Researcher: The target is ubiquitin-fold modifier-conjugating enzyme 1: MADEATRRVVAELPLLKTNAGPRDRELWVQRLKEEYQALIKYVENNKNADNDWFRLESNKEGTRWFGKCWYIHDLLKYEFALEFDIPVTYPSTAPEIAIPELDGKTAKMYRGGKICLTDHFKPLWARNVPKFGLAHLMALGVRFRQWGVGGVCV

The starting minibinder is: RYINVYKKAKGDDKEGFDEILDALKEIIDATKDEEDKERLEEIYDAVKEAKDEGGDLYALIDADLDDDGKLDRYIMFLIETGDEYQHFSLSASR

The two are predicted to dock like this:
Amino acid sequence: MADEATRRVVAELPLLKTNAGPRDRELWVQRLKEEYQALIKYVENNKNADNDWFRLESNKEGTRWFGKCWYIHDLLKYEFALEFDIPVTYPSTAPEIAIPELDGKTAKMYRGGKICLTDHFKPLWARNVPKFGLAHLMALGVRFRQWGVGGVCV
Amino acid sequence: RYINVYKKAKGDDKEGFDEILDALKEIIDATKDEEDKERLEEIYDAVKEAKDEGGDLYALIDADLDDDGKLDRYIMFLIETGDEYQHFSLSASR
């Protein structure tokens, strides 16, 4: 299960309401509104907690996402690009985040730099459909310290 | 020079919209990349239209304008006018 600090972060994030994926026309637009609201809140929370560690942006349709994340280890700041597509079955299926720069550099990556989500993530996500969104994906799925980045995969 | 704005502005909150428009103008003036400048101007126009029509705005702006030729910025906007929604996001360029 997620550790205590992660649970507290996730509990502060707005829950989403609209159960809609990219092919649901105007309902997808409403879902995107909710996604943007939650992401803006998460970035604000992170800035207020002095843990400003990521930025995301999307294409116009909201179906392709990309961004940057920052990780500090041993007084060094690492910056990684990340990307993901929204699956057609979203929000039932969580997106698969890729960090191509880490491909082959940590035991937690699958092919192409895709993050190996923990066995606990998928049941947690499934139980919270449609309430979890992209902000929750970032909070639960991007776990640099647990991946050994900076100390293991040099 | 840092610009850090997190703001909700609703319909008749003209001062809130003006704060965001002023921040966008400053970022536009500091932006050298022509494609980015055009995208920022599109966002500026959308925010101005929302102000004029009494729409709602939810905005995050985070920009460092002191970088010599390398503007580090992030904006994420949600604009609602009537029954229509627009969203914009733009991250750092060189």

All structures and effects here come from computation, not from experiment. What does Met76Leu, in the binder's third strand, do?

Modeller: Predicted affinity is lower. Met76 rests against the target's helical Tyr36, Leu39 and Ile40, whereas leucine misses Leu39. Binder Tyr58 also loses target Ile40, and binder Ser89 loses its packing and hydrogen bond with Tyr36. Methionine's flexible reach seems to matter, and it stays.

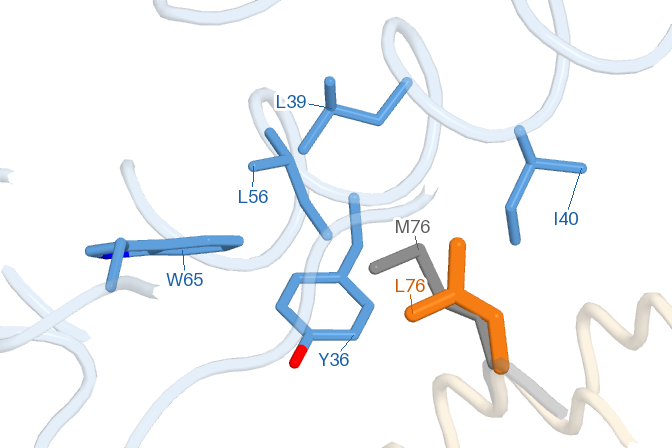
Met76Leu, with the old side chain gray, the new one orange, and target residues including Tyr36, Leu39 and Ile40 blue. Dashes in these pictures mark polar contacts in a single prediction; the text follows the consensus of the predictions, so the two can differ.

Researcher: What about Tyr58Ser in the second strand, with Phe77Tyr in the third?

Modeller: That pair ranks far lower, with no reliable placement on the target. Serine is probably too small to cover target Gln37 and Ile40 as Tyr58 does, while Phe77 only grazes target Tyr36. Neither substitution is isolated, and the starting design remains the template.

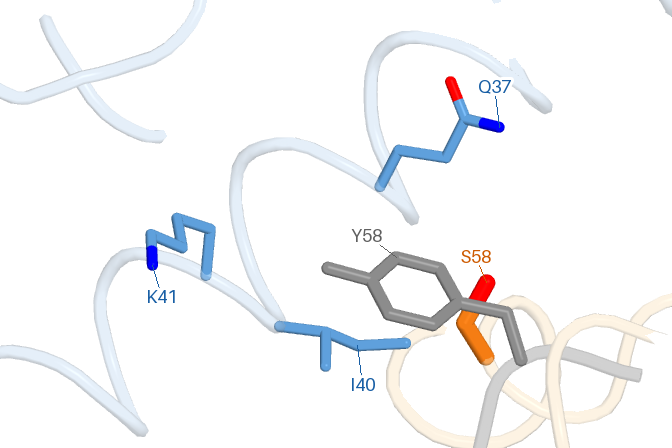
Tyr58Ser laid onto the template's pose, beside target Gln37, Ile40 and Lys41.

Researcher: And Phe77Tyr with Asn4Leu, in the first strand?

Modeller: Computed binding goes down sharply, and the binding mode is uncertain. Binder Asn4 only brushes target Lys47, so the old contacts explain little. Phe77Tyr is common to both pairs, which makes it a suspect without proving it responsible.

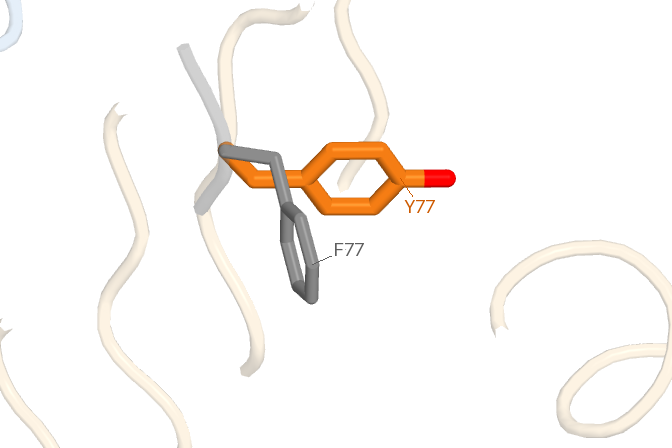
Phe77Tyr, with no target residue near enough to draw.

Researcher: How does Leu60Ile, in the second strand, fare?

Modeller: It ranks about the same. Both isomers lie against the target's hydrophobic Ile40 and Val43, though binder Tyr58 loses touch with target Gln37. The template keeps leucine.

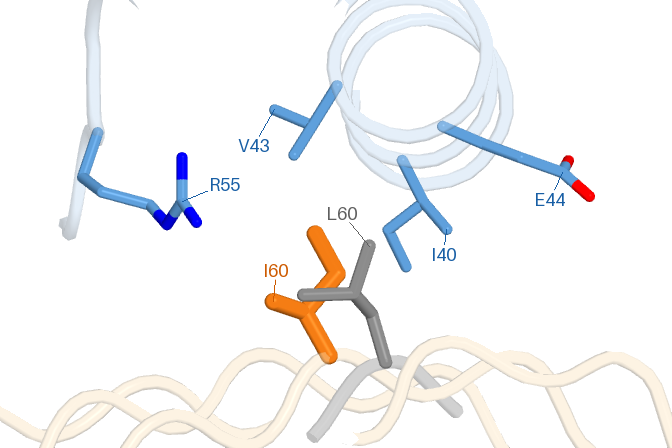
Leu60Ile beside target Ile40, Val43, Glu44 and Arg55.

Researcher: What does Phe88Leu do in the fourth strand?

Modeller: It is predicted to diminish binding, and no dependable complex emerges. Phe88 hardly meets target Tyr36, so contacts don't account for this. The ring may support the binder's own fold.

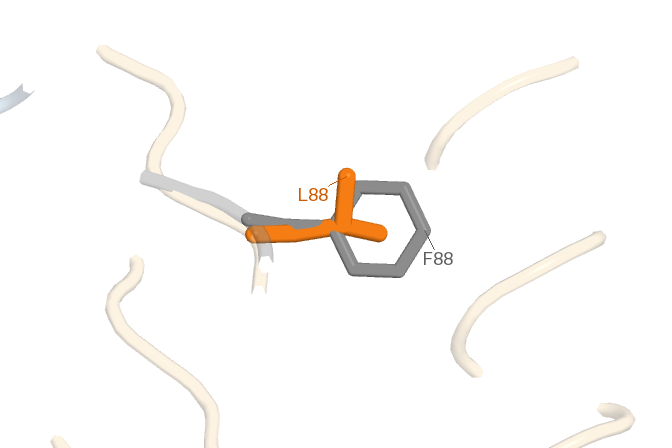
Phe88Leu, with no target residue within drawing range.

Researcher: Suppose Leu60Val comes with Tyr85Gly, in the fourth strand?

Modeller: Predicted affinity is much lower, and the binder's position is unresolved. Glycine removes the side chain that covers target Val29 and Lys33 and may loosen the strand, while valine offers less reach toward target Ile40 and Val43. Either could contribute.

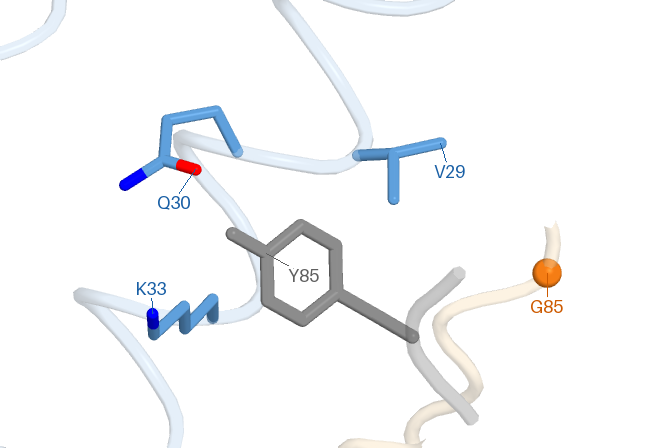
Tyr85Gly laid onto the template's pose, near target Val29, Gln30 and Lys33.

Researcher: And Tyr85Ile alone?

Modeller: That ranks higher and becomes the template. Isoleucine keeps the contacts with target Val29 and Lys33, and binder Tyr74 gains target Val43. A branched aliphatic residue plausibly suits both the strand and the nonpolar surface of valine and the lysine stem.

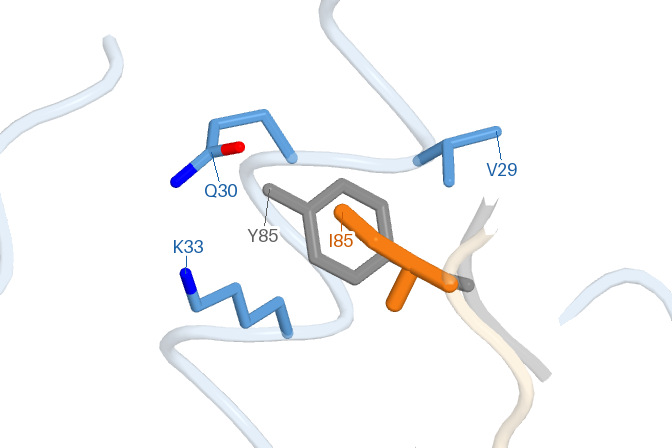
Tyr85Ile beside target Val29, Gln30 and Lys33.

Researcher: What happens with Met76Ile on that template?

Modeller: The design is far less likely to bind, by the model, and has no trustworthy pose. Isoleucine is shorter than methionine and branches next to the backbone, so it may fit poorly among target Tyr36, Leu39 and Ile40.

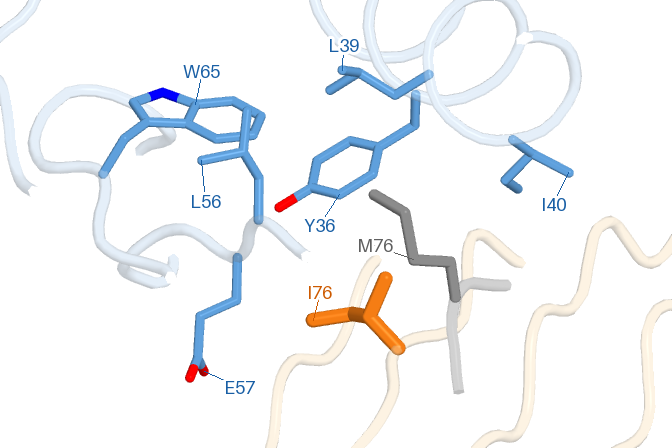
Met76Ile among target Tyr36, Leu39, Ile40 and Trp65.

Researcher: This round combines Leu60Phe with Arg73Tyr, in the third strand. How does it compare?

Modeller: Computed binding goes up greatly, and both substitutions enter the template. Phenylalanine keeps target Val43 and trades Ile40 for Glu44. Binder Asn4 gains target Lys47 and binder Met76 gains target Trp65, while binder Tyr74 loses Val43. Position 73 has no steady target contact before or after. A broad ring lying along the helix is a plausible explanation, but the two effects cannot be separated.

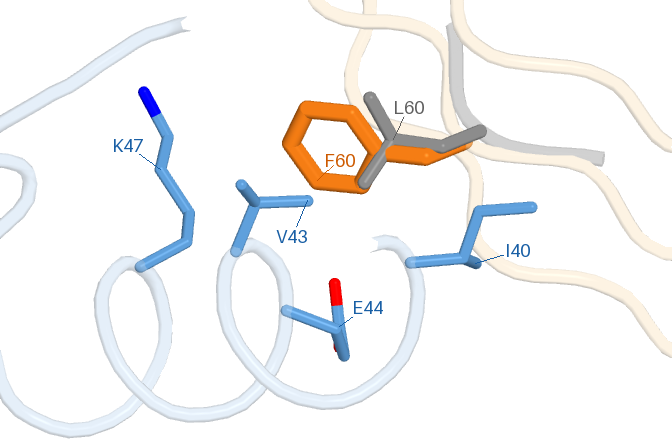
Leu60Phe beside target Ile40, Val43, Glu44 and Lys47.

Researcher: What about Phe60Val with Glu80Pro, in the third strand?

Modeller: They rank far lower, leaving no convincing complex. Valine gives up the ring against target Val43 and Glu44. Proline removes the glutamate that lies along target Lys33 and forms a salt bridge with it, and, lacking a backbone NH, may also disturb the sheet.

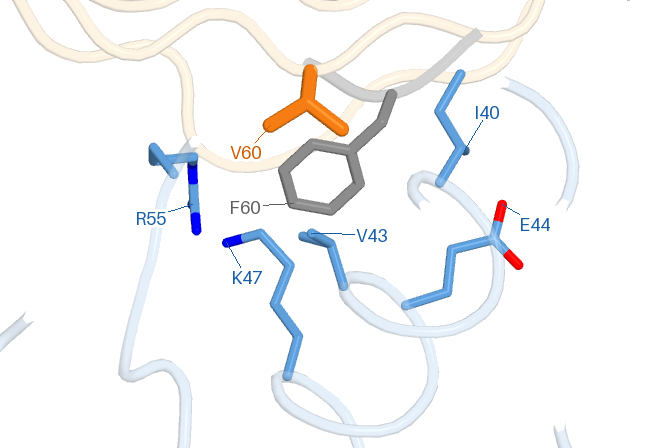
Phe60Val near target Val43, Glu44 and Lys47.

Researcher: And Met76Phe?

Modeller: Predicted affinity is much lower. Phenylalanine still meets target Tyr36, Leu39, Ile40 and Trp65, and the only loss is between binder Phe60 and target Glu44, which hardly explains so large a drop. Together with leucine and isoleucine, it suggests that this site prefers a slender, flexible chain.

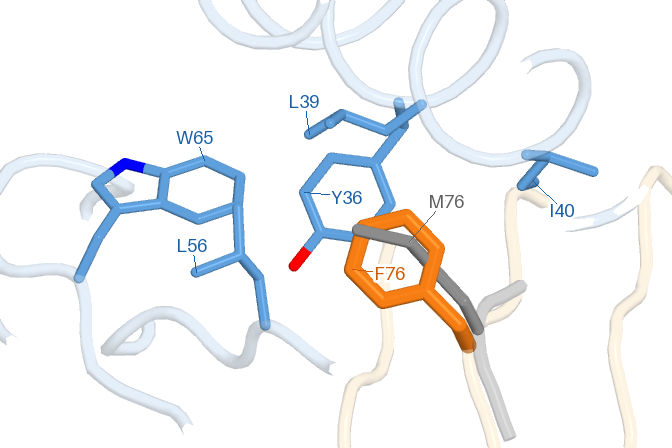
Met76Phe among target Tyr36, Leu39, Ile40 and Trp65.

Researcher: How does Phe77Ile do?

Modeller: It is predicted to boost binding and joins the template. Both side chains merely skim target Tyr36 and Ile40, so the effect is probably indirect, perhaps through how the strand sits. Binder Phe60 and Asp62 gain packing against target Lys47, and binder Tyr73 gains a backbone hydrogen bond to target Arg55. In exchange, the binder loses Asp62's salt bridge to Arg55, Met76's contact with target Trp65 and a hydrogen bond from Ser91 to target Glu57.

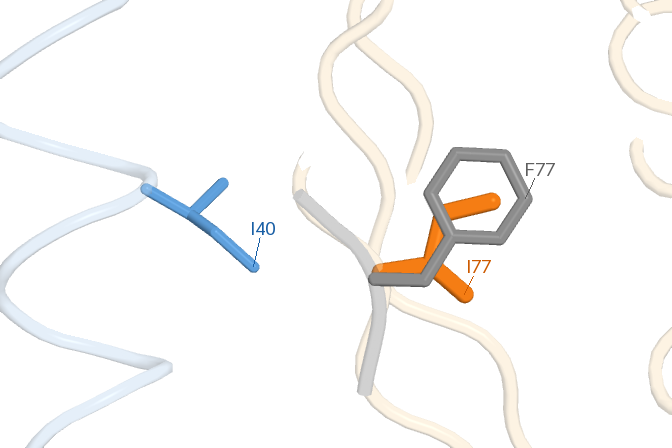
Phe77Ile near target Ile40.

Researcher: What does Tyr58Trp change?

Modeller: Computed binding is essentially level. Tryptophan keeps target Gln37 but loses Ile40, so the larger ring brings no evident benefit, and tyrosine stays.

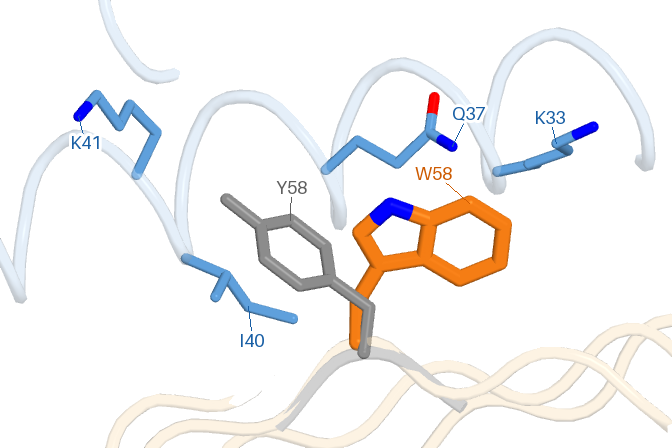
Tyr58Trp beside target Lys33, Gln37, Ile40 and Lys41.

Researcher: And Phe60Tyr?

Modeller: Its rank is about unchanged. Either ring covers target Val43, Glu44 and Lys47, so the hydroxyl appears tolerated but unnecessary. The template retains phenylalanine.

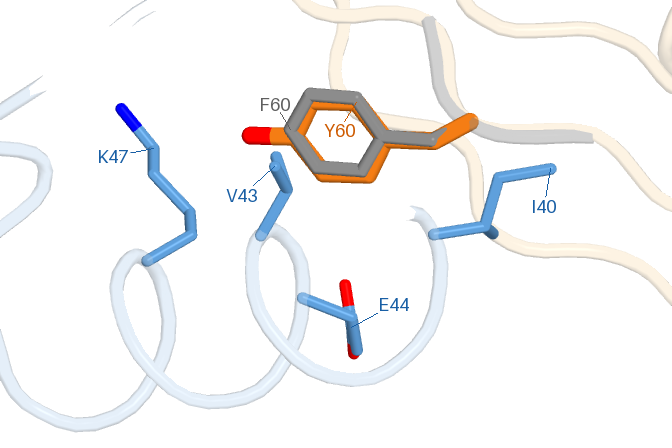
Phe60Tyr beside target Val43, Glu44 and Lys47.

Researcher: What about Tyr74Leu, in the third strand?

Modeller: Computed binding goes down steeply, with no well-defined pose, so tyrosine stays. Tyr74 spans the target's helical Val43 and its strand residues Arg55 and Leu56, and hydrogen-bonds to the Leu56 backbone. Leucine has neither the ring nor the hydroxyl, and probably cannot bridge that gap.

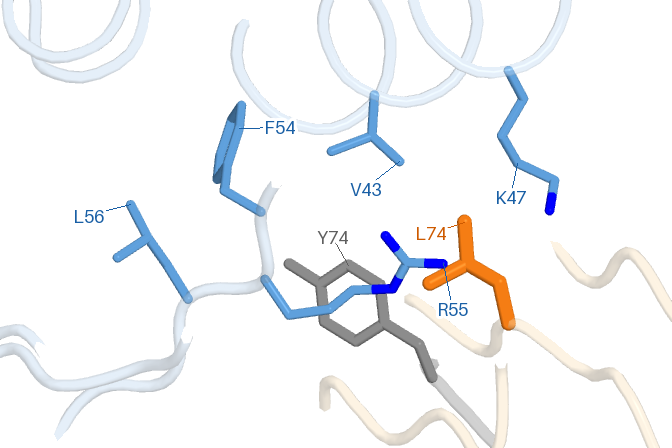
Tyr74Leu near target Val43, Arg55 and Leu56.

Researcher: Which design ranks highest overall?

Modeller: The one carrying Leu60Phe, Arg73Tyr, Phe77Ile and Tyr85Ile, with predicted affinity far higher than at the start: RYINVYKKAKGDDKEGFDEILDALKEIIDATKDEEDKERLEEIYDAVKEAKDEGGDLYAFIDADLDDDGKLDYYIMILIETGDEIQHFSLSASR

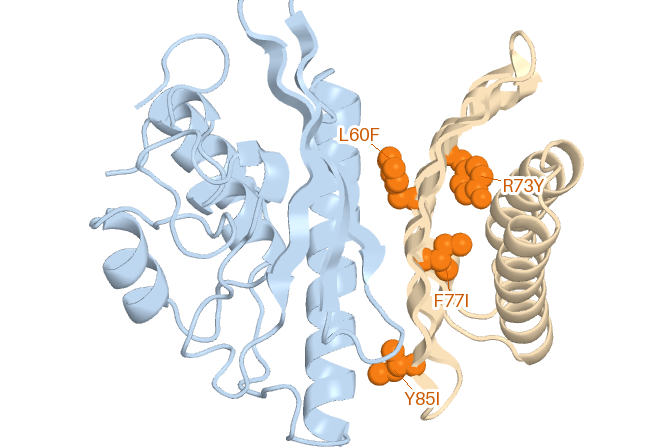
The final complex, with the target pale blue, the binder pale orange and the side chains that differ from the start as orange spheres.

Researcher: So what does this target want from a binder?

Modeller: The predictions favor a sheet that lays nonpolar side chains along the target helix from Val29 to Lys47. On the binder, that means flexible methionine at 76, tyrosine at 74, aromatic rings at 58 and 60, and isoleucine at 85 and at the peripheral position 77. Polar contacts border this patch: binder Glu80, Asp62 and Asp72 pair with target Lys33, Lys47 and Arg55 respectively, and binder His87 and Ser89 hydrogen-bond to target Tyr36, though no round isolates their roles.

The predictions disfavor branched or aromatic residues at binder position 76 and leucine at 74 or 88. Serine at 58, valine at 60, tyrosine at 77, proline at 80, glycine at 85 and leucine at 4 also merit caution, although each appears only in paired substitutions.